Substitutions in a minibinder against a Reichenbachiella SbsA Ig-like domain-containing protein

The target is an SbsA Ig-like domain-containing protein from Reichenbachiella, possibly a single domain of it.

Target sequence: MMKMWNVFWVLVVLTSCGDPNEDCCNELKKVTLGEPFSITQGETIDVDSSIIEITFTQLINDSLCPEDVECVTQGTLTIKIDINGTEKTLSIGDNQIPQVDYKNYVIELQQLVYPTKQSQKDNGNSTYAVQMLITRT

Starting minibinder: NDDDEDREYRRLVREVERIIREVERALRRSRNREKRRKVSKALRYYKRRFRRVKRYPSREYREEVRYLLRRIYRNLRRALGILLS

Predicted structure:
């Protein structure tokens, strides 16, 4: 156990330079518990007055109705986030419960910030941003 | 058990303290102004993060504290690598 843990710890250090949006040398943006915040895919934020870090790791699906189109359904937006190394999935839209629990916190996905228009979504290089909220229970 | 967890916590704290000193020494020897500026800023930031993490009760938040201590260490090792490259 101890030998494998030490080897694993060293290997993790050696292989951890693969996060594309985590630079060793830039401060994380701070956000406040109880106040909505925006987070861009690949961004890690520091939840102030806590030991929580949240990363928006991956867009899974976006079928939300663009703001400039008439749709018959609301659609859905599904993303993955990382909370201190633990992965969670969050969804908003048709028949979705937009909250997940982590320890004594509740994390909510509130809305899509970007891209919201059809042409922006059609651009295959659009970087997603969402609004979230974290509260202490 | 709690004694083993306390020893692991203290070990991680000492590792972060050690890497901080290594970065400080490397900063004093570096002649590259851009690298020194970048790493100096990072060091101040991670020392603040380190102080905040140490103030949290390690018993209730053991996994979170260990995760953050390891992240601080990893980023300071990368900063050291920048100075030594």
């Amino acid at each position: 156990m101890m030998k494998m843990w030490n080897v694993f710890w060293v290997l993790v250090v050696l292989t951890s330079c693969g996060d594309p949006n985590e630079d060793c040398c830039n401060e994380l943006k701070k956000v406040t518990l109880g106040e909505p915040f925006s987070i861009t895919q690949g961004e890690t934020i520091d939840v102030d007055s806590s030991i929580i870090e949240i990363t928006f790791t991956q867009l899974i699906n976006d079928s939300l109705c663009p703001e400039d189109v008439e749709c018959v359904t609301q659609g859905t937006l599904t993303i993955k986030i990382d909370i201190n190394g633990t992965e969670k999935t969050l969804s908003i839209g048709d028949n979705q419960i937009p909250q997940v629990d982590y320890k004594n916190y509740v994390i909510e996905l509130q809305q899509l910030v970007y891209p919201t228009k059809q042409s922006q979504k059609d651009n295959g290089n659009s970087t997603y941003a969402v609004q979230m909220l974290i509260t202490r229970t | 058990n709690d004694d083993d967890e306390d020893r692991e916590y203290r070990r991680l704290v000492r590792e972060v303290e050690r890497i901080i000193r290594e970065v400080e020494r490397a900063l004093r020897r570096s002649r590259n102004r851009e690298k020194r500026r970048k790493v100096s800023k990072a060091l101040r930031y991670y020392k603040r993060r380190f102080r905040r993490v140490k103030r949290y009760p390690s018993r209730e938040y053991r996994e979170e504290v260990r995760y953050l201590l390891r992240r601080i260490y990893r980023n300071l090792r990368r900063a050291l690598g920048i100075l030594l490259s």

Every structure and outcome here is a computational prediction, and none comes from an assay.

Design 1. The starting minibinder is the reference, meaning the best design so far, and it receives glycine in place of Ala42 and arginine in place of Tyr61. Ala42, in the binder's second helix, rests on target Cys25, while Tyr61, in a loop, lies against target Ile51. The prediction is essentially no change in binding, and neither substitution is kept. Gly42 only grazes the cysteine, and Arg61 holds the isoleucine contact but comes near the like-charged target Arg136. Binder Tyr45 also loses its hydrogen bond to the backbone of target Leu28, at no evident net cost.

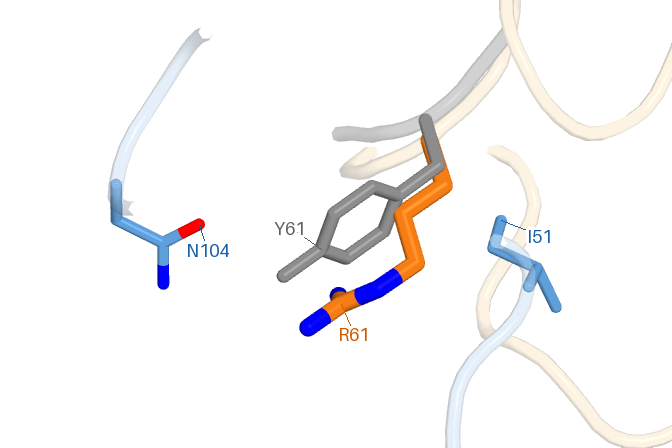
Arginine in place of Tyr61, with the old side chain in gray, the new one in orange and target Ile51 and Asn104 in blue. Dashes in these pictures mark polar contacts in a single prediction; the text goes by what most predictions agree on, which may be fewer bonds.

Design 2. Histidine goes in place of Arg74, a third-helix residue that brushes target Val12, Val13, Ser16 and Glu22. Following this substitution, the modelled complex shows about the same binding, and the reference stands. His74 has no persistent contact with the target, so the arginine's glancing contacts probably contribute little.

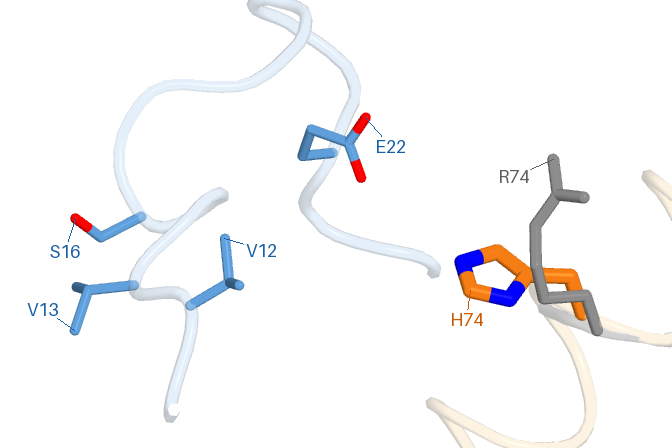
Histidine in place of Arg74, with target Val12, Val13, Ser16 and Glu22.

Design 3. Lysine goes in place of Glu64, which sits in the third helix, touches target Ile51, hydrogen-bonds to target Tyr102 and forms a salt bridge with target Lys103. Applied to the reference, the substitution is predicted to disfavor binding strongly, and it is dropped. Lys64 still lies against target Ile51, Ile52, Tyr102 and Lys103, but both polar interactions are gone. The likely problem is that a positive group now occupies the spot where a carboxylate accepted a hydrogen bond and balanced the target's lysine.

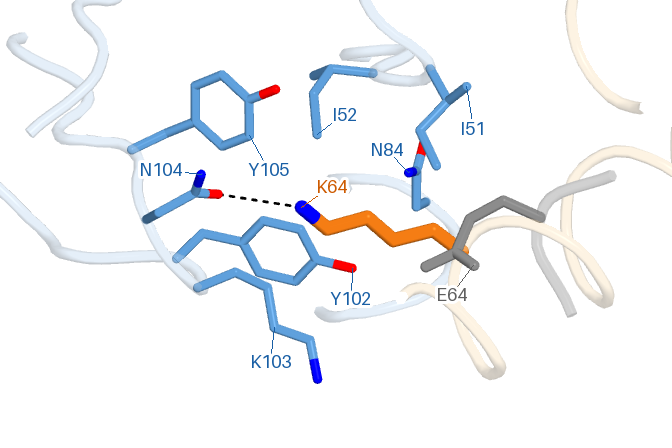
Lysine in place of Glu64, with target residues including Ile51, Ile52, Tyr102 and Lys103.

Design 4. Glutamate goes in place of Tyr45, a second-helix residue that lies on target Glu27 and hydrogen-bonds to the backbone of target Leu28. This binder is predicted to underperform the reference and is set aside. Glu45 pairs with target Lys30 but also approaches the negatively charged target Asp46. Nearby, binder Arg48 and Arg52 lose their salt bridges to target Glu27 and Asp48, respectively. The new ion pair apparently cannot make up for the missing ring and the disturbed charge network.

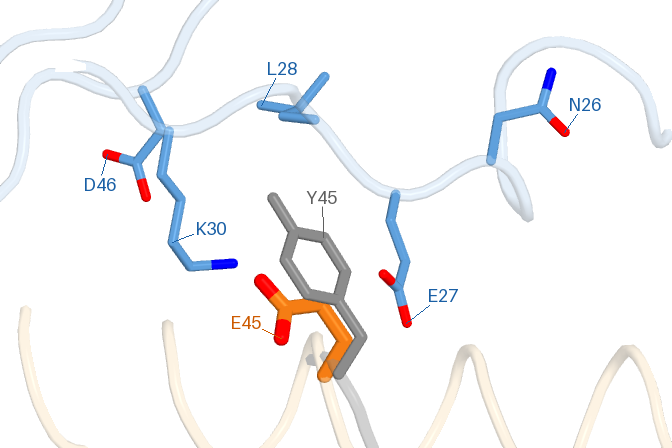
Glutamate in place of Tyr45, with target Asn26, Glu27, Leu28, Lys30 and Asp46.

Design 5. Arginine goes in place of Lys54, a second-helix residue with no lasting target contact. The prediction is a better binder, and this design becomes the reference. Arg54 keeps the positive charge and likewise makes no stable contact with the target, so the contacts do not explain the gain.

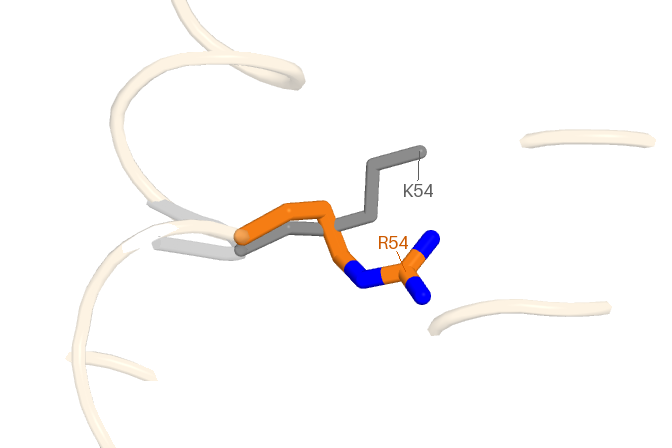
Arginine in place of Lys54, with the earlier binder superposed on the new pose and no target residue near enough to draw.

Design 6. Alanine goes in place of Arg52, which reaches from the second helix to form salt bridges with target Asp46 and Asp48 and a hydrogen bond with the backbone of target Ser50. The complex then shows impaired binding in the model, so Arg52 stays. Ala52 loses touch with the target. Binder Arg49 picks up the bridge to target Asp46, and binder Tyr67 gains a hydrogen bond to target Asp82, but these seem not to replace a long cationic side chain that engages both aspartates at once.

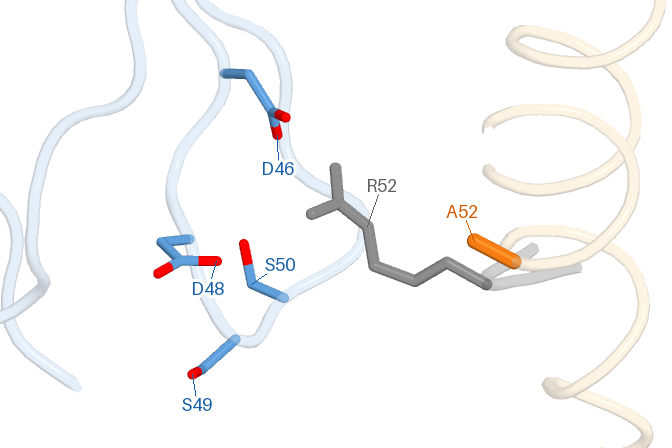
Alanine in place of Arg52, with target Asp46, Asp48, Ser49 and Ser50.

Design 7. Two second-helix positions change, with arginine in place of Lys38 and phenylalanine in place of Tyr45. The lysine rests on target Cys25, and the tyrosine touches target Glu27 and hydrogen-bonds to the target's Leu28 backbone. Together the substitutions strongly disfavor predicted binding, and both are discarded. Arg38 forms a salt bridge with target Asp23. Phe45 lies against target Glu27 and Leu28 but has no hydroxyl to donate a hydrogen bond. That bond also disappears in design 1 without a net penalty, and the loss here cannot be assigned to either substitution alone.

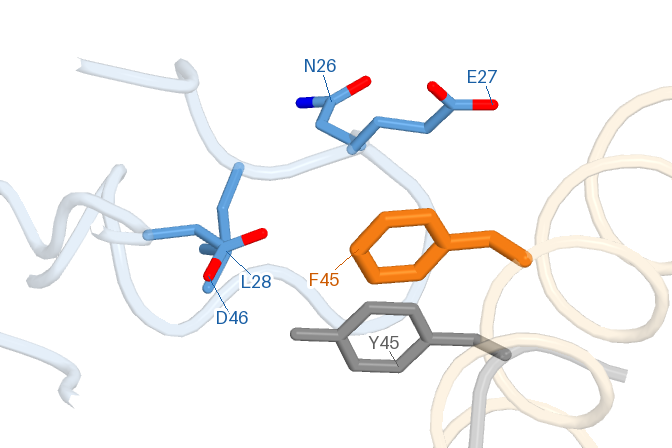
Phenylalanine in place of Tyr45, with target Asn26, Glu27, Leu28 and Asp46.

Design 8. Arginine goes in place of Glu34, a second-helix residue that does not consistently touch the target. The resulting binder roughly matches the reference in predicted binding and is not adopted. Arg34 finds no regular partner either, which probably explains why a full charge reversal matters so little here.

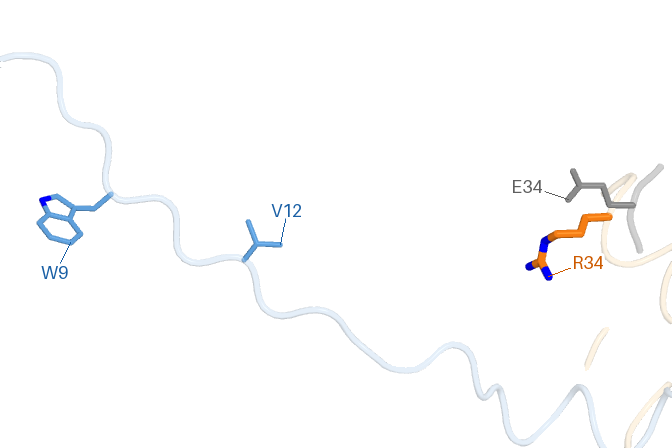
Arginine in place of Glu34, with target Trp9 and Val12.

Design 9. Asparagine goes in place of Tyr45, the ring that covers target Glu27 and bonds to the backbone of target Leu28. The prediction is a much worse binder, and the tyrosine is retained. Asn45 still touches the glutamate but makes no backbone hydrogen bond, and binder Arg48 ends up near the like-charged target Lys30. A short amide, although polar, probably lacks the reach and broad surface of tyrosine.

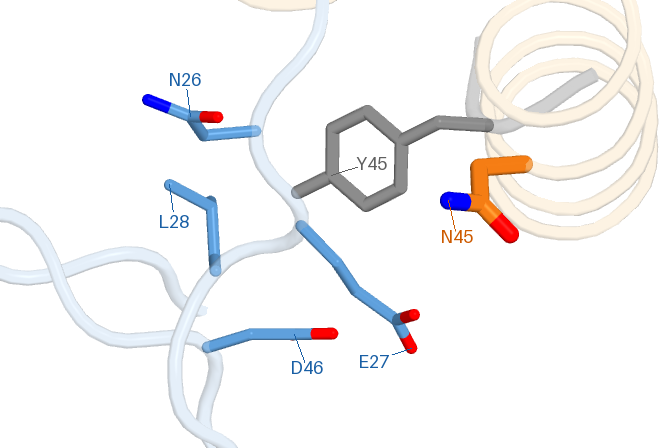
Asparagine in place of Tyr45, with target Asn26, Glu27, Leu28 and Asp46.

Design 10. Glutamate goes in place of Arg49, the second-helix partner in a salt bridge with target Glu53. Following the substitution, the complex shows weaker predicted binding, and the reference is unchanged. The bridge is lost, and Glu49 sits close to target Asp46. Trading attraction for repulsion on this acidic surface is the likely cause.

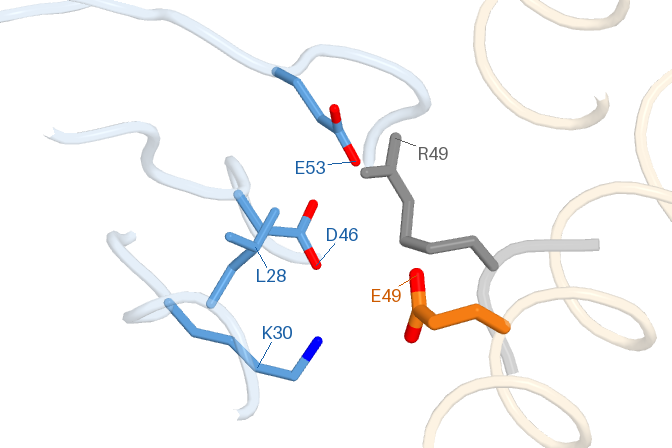
Glutamate in place of Arg49, with target Leu28, Lys30, Asp46 and Glu53.

Design 11. Phenylalanine goes in place of Ala42, which rests on target Cys25, and tyrosine in place of Ile82, which skims target Cys24 and Cys25 from the third helix. The pair is predicted to be about binding-neutral and is not carried forward. Phe42 contacts target Cys25 and Asn26, and Tyr82 settles against both cysteines. Binder Tyr45 trades its bond to the target's Leu28 backbone for one to target Asp46, while binder Tyr46 loses its hydrogen bond to target Cys24 and binder Arg48 its bridge to target Glu27. Added packing and lost polar contacts may roughly cancel.

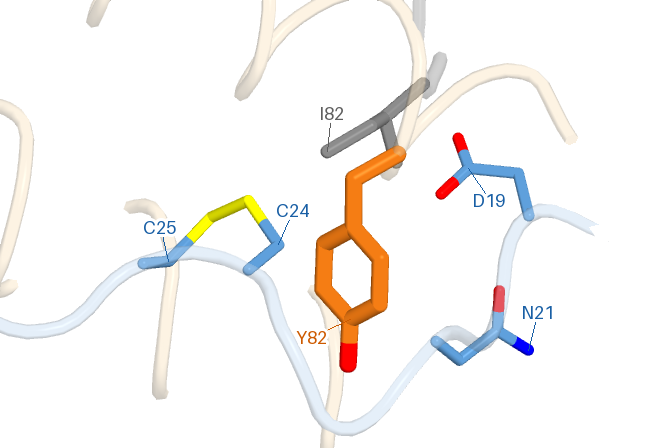
Tyrosine in place of Ile82, with target Asp19, Asn21, Cys24 and Cys25.

Design 12. Leucine goes in place of Tyr45, whose partners on the target are Glu27 and the Leu28 backbone. This binder falls far short of the reference in predicted binding and is dropped. The pose shifts, and Leu45 keeps only the glutamate contact. Taken with the glutamate, asparagine and phenylalanine variants, this suggests that the site suits tyrosine's combination of a flat ring and a polar tip, though the phenylalanine comes with a second substitution.

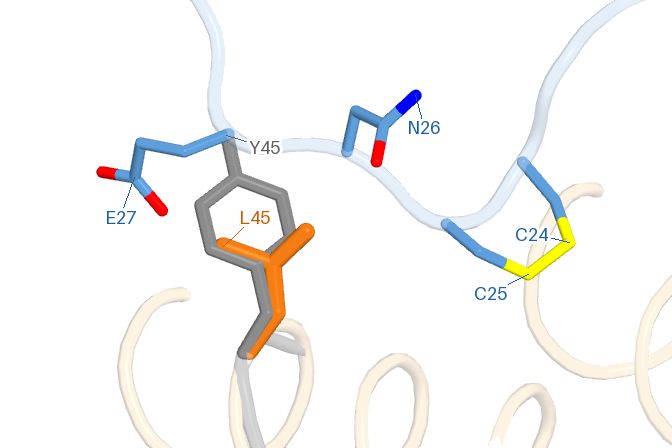
Leucine in place of Tyr45, with target Cys24, Cys25, Asn26 and Glu27 and the earlier binder superposed on the new pose.

Design 13. Leucine goes in place of Arg78, which leans on target Cys24 from the third helix. The model gives no appreciable change in binding, so the reference stands. Leu78 touches the same cysteine, suggesting that the contact needs only nonpolar surface, which leucine supplies about as well as arginine's aliphatic stem.

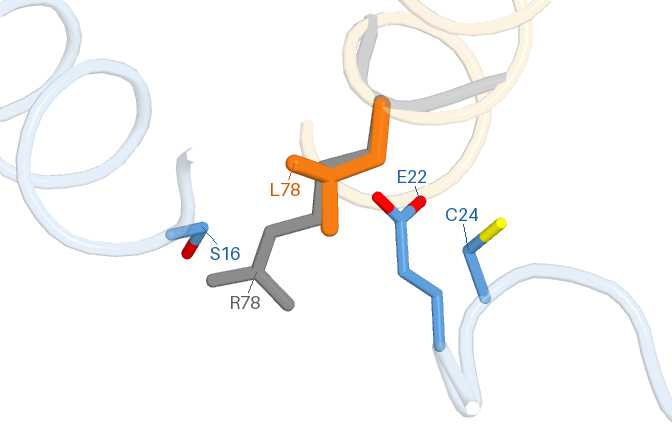
Leucine in place of Arg78, with target Ser16, Glu22 and Cys24 and the earlier binder superposed on the new pose.

Design 14. Leucine goes in place of Arg71, a third-helix residue salt-bridged to target Glu53. With this substitution the complex shows severely impaired predicted binding, and Arg71 stays. The model cannot place the binder reliably, so the new contacts are unknown. Leucine cannot pair with a carboxylate, and the lost bridge may be one that anchors this helix on the target.

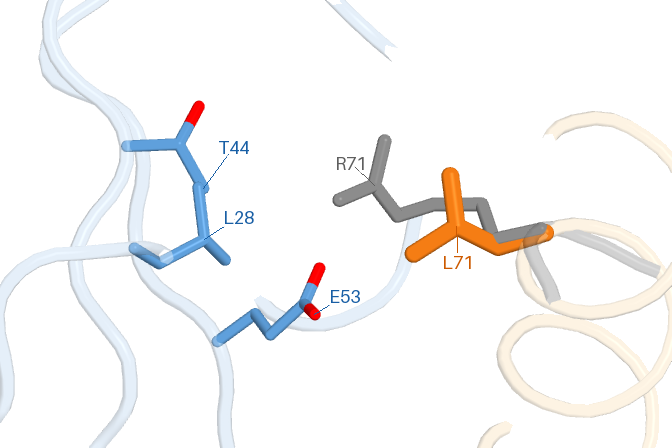
Leucine in place of Arg71, with target Leu28, Thr44 and Glu53.

Design 15. Methionine goes in place of Ala79, a third-helix residue in slight contact with target Cys24 and Cys25. Applied to the reference, it is close to binding-neutral in the prediction and is not kept. Met79 and binder Tyr46 now lie against target Cys25, but binder Lys38 leaves that cysteine, and target Cys24 loses its hydrogen bond from binder Tyr46 and its contact with binder Asn75. The longer side chain seems to redistribute contacts without improving the fit.

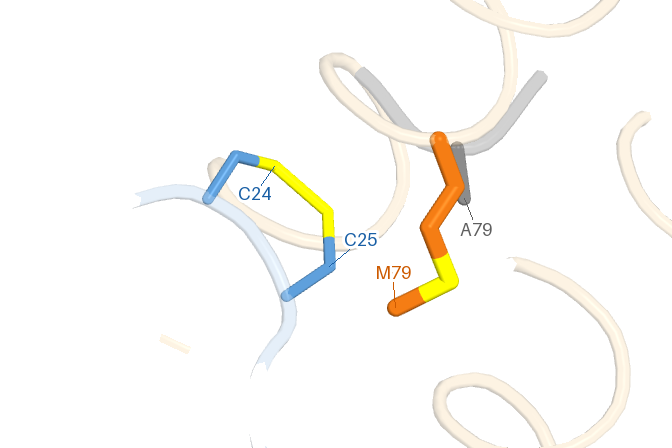
Methionine in place of Ala79, with target Cys24 and Cys25.

Design 16. Tryptophan goes in place of Tyr46, a second-helix residue that rests on target Cys24 and hydrogen-bonds to its backbone. The binder is predicted to match the reference, which stays as it is. Trp46 preserves the hydrogen bond, presumably through its indole nitrogen, and binder Asn75 adds another to the same residue's backbone. Either aromatic donor appears to serve.

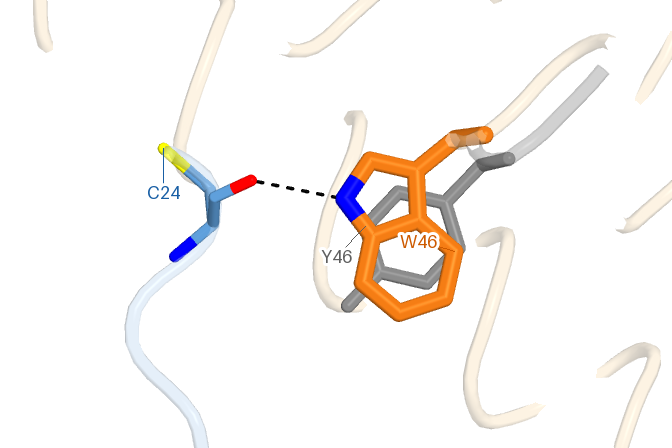
Tryptophan in place of Tyr46, with target Cys24.

Design 17. Serine goes in place of Tyr67, whose ring extends from the third helix over target Asn84 and Gly85. The computed result is a worse binder, and the substitution is dropped. Ser67 scarcely reaches the asparagine, and binder Glu63 loses its salt bridge to target Lys103. Glycine leaves the loop backbone exposed, and a broad ring probably covers it in a way that serine cannot.

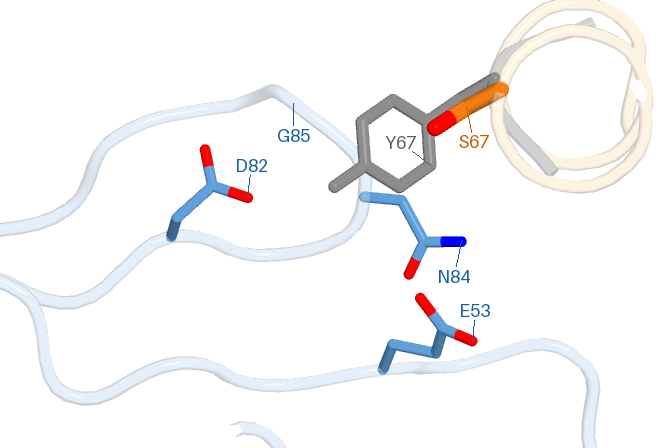
Serine in place of Tyr67, with target Glu53, Asp82, Asn84 and Gly85.

Design 18. Tyrosine goes in place of Ala42, the small side chain against target Cys25. Following this substitution, the modelled complex shows greatly impaired binding, and the reference stands. Tyr42 touches target Cys24, Cys25 and Asn26, but Cys24 loses its hydrogen bond from binder Tyr46 and its contacts with binder Asn75 and Arg78. Bulk alone is an incomplete explanation, since phenylalanine is tolerated here alongside Tyr82 in design 11. The extra hydroxyl may crowd the site, or Tyr82 may compensate in that design.

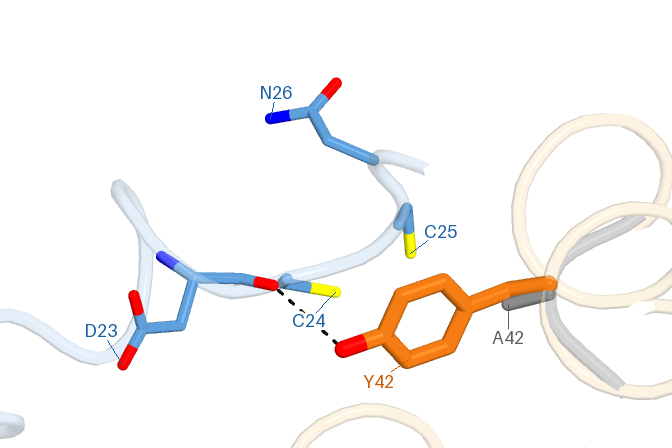
Tyrosine in place of Ala42, with target Asp23, Cys24, Cys25 and Asn26 and the earlier binder superposed on the new pose.

Design 19. Glycine goes in place of Ala42, which rests on target Cys25, and aspartate in place of Glu64, which touches target Ile51, Asn84 and Lys103 and forms a salt bridge with the lysine. The pair is predicted to favor binding, and this design becomes the reference. Gly42 makes only faint contact with the cysteine. Asp64 keeps the bridge and both touches and hydrogen-bonds to target Asn84 and Tyr102. Target Lys103 loses its bridge to binder Glu63 but gains a hydrogen bond to the backbone of binder Glu60. The shorter acid may fit this polar site more closely, although neither substitution is tested alone, so the gain belongs to the pair.

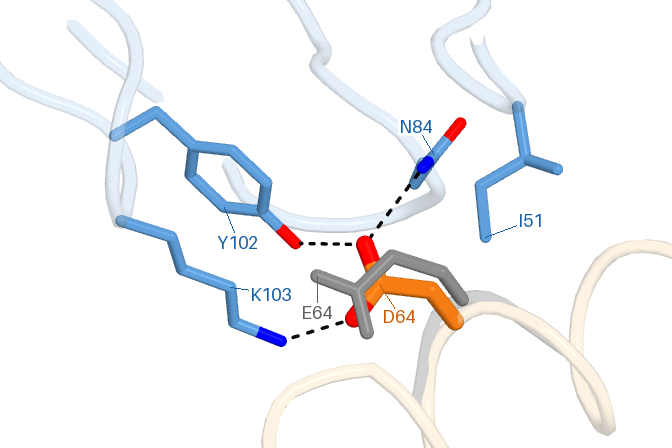
Aspartate in place of Glu64, with target Ile51, Asn84, Tyr102 and Lys103 and the earlier binder superposed on the new pose.

Design 19 is the best overall, carrying Gly42, Arg54 and Asp64. Its interface is modelled with confidence, and it is predicted to bind far better than the starting minibinder.

Final sequence: NDDDEDREYRRLVREVERIIREVERALRRSRNREKRRKVSKGLRYYKRRFRRVRRYPSREYREDVRYLLRRIYRNLRRALGILLS

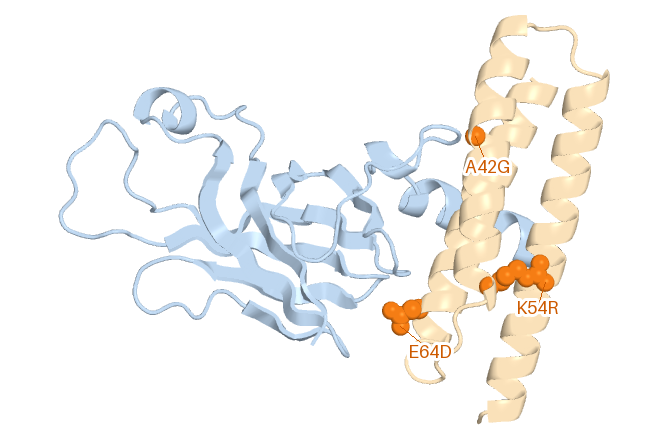
The whole final complex, with the target in pale blue, the binder in pale orange and the side chains that differ from the start as orange spheres.

The predictions favor a binder that meets the target's acidic surface with arginines. Binder Arg49 and Arg71 pair with target Glu53, and binder Arg52 spans target Asp46 and Asp48. Beside target Asn84, Tyr102 and Lys103 the preference reverses, and binder position 64 suits a carboxylate, with aspartate in the best design. The models also favor tyrosine at binder position 45, over target Glu27 and Leu28, and at 67, over target Asn84 and Gly85. Binder Tyr56, Tyr61 and Leu68 cover target Ile51 in the final complex, though none is varied alone.

Around target Cys24 and Cys25 there is more freedom. Binder position 46 accepts tyrosine or tryptophan and 78 accepts arginine or leucine, while extra bulk at 42, 79 or 82 brings no predicted gain. The best design has glycine at 42, and also arginine at 54, whose modelled benefit remains unexplained. The predictions argue against removing or reversing the charges at binder positions 49, 52, 64 and 71, replacing Tyr45, shrinking Tyr67, or introducing tyrosine at 42.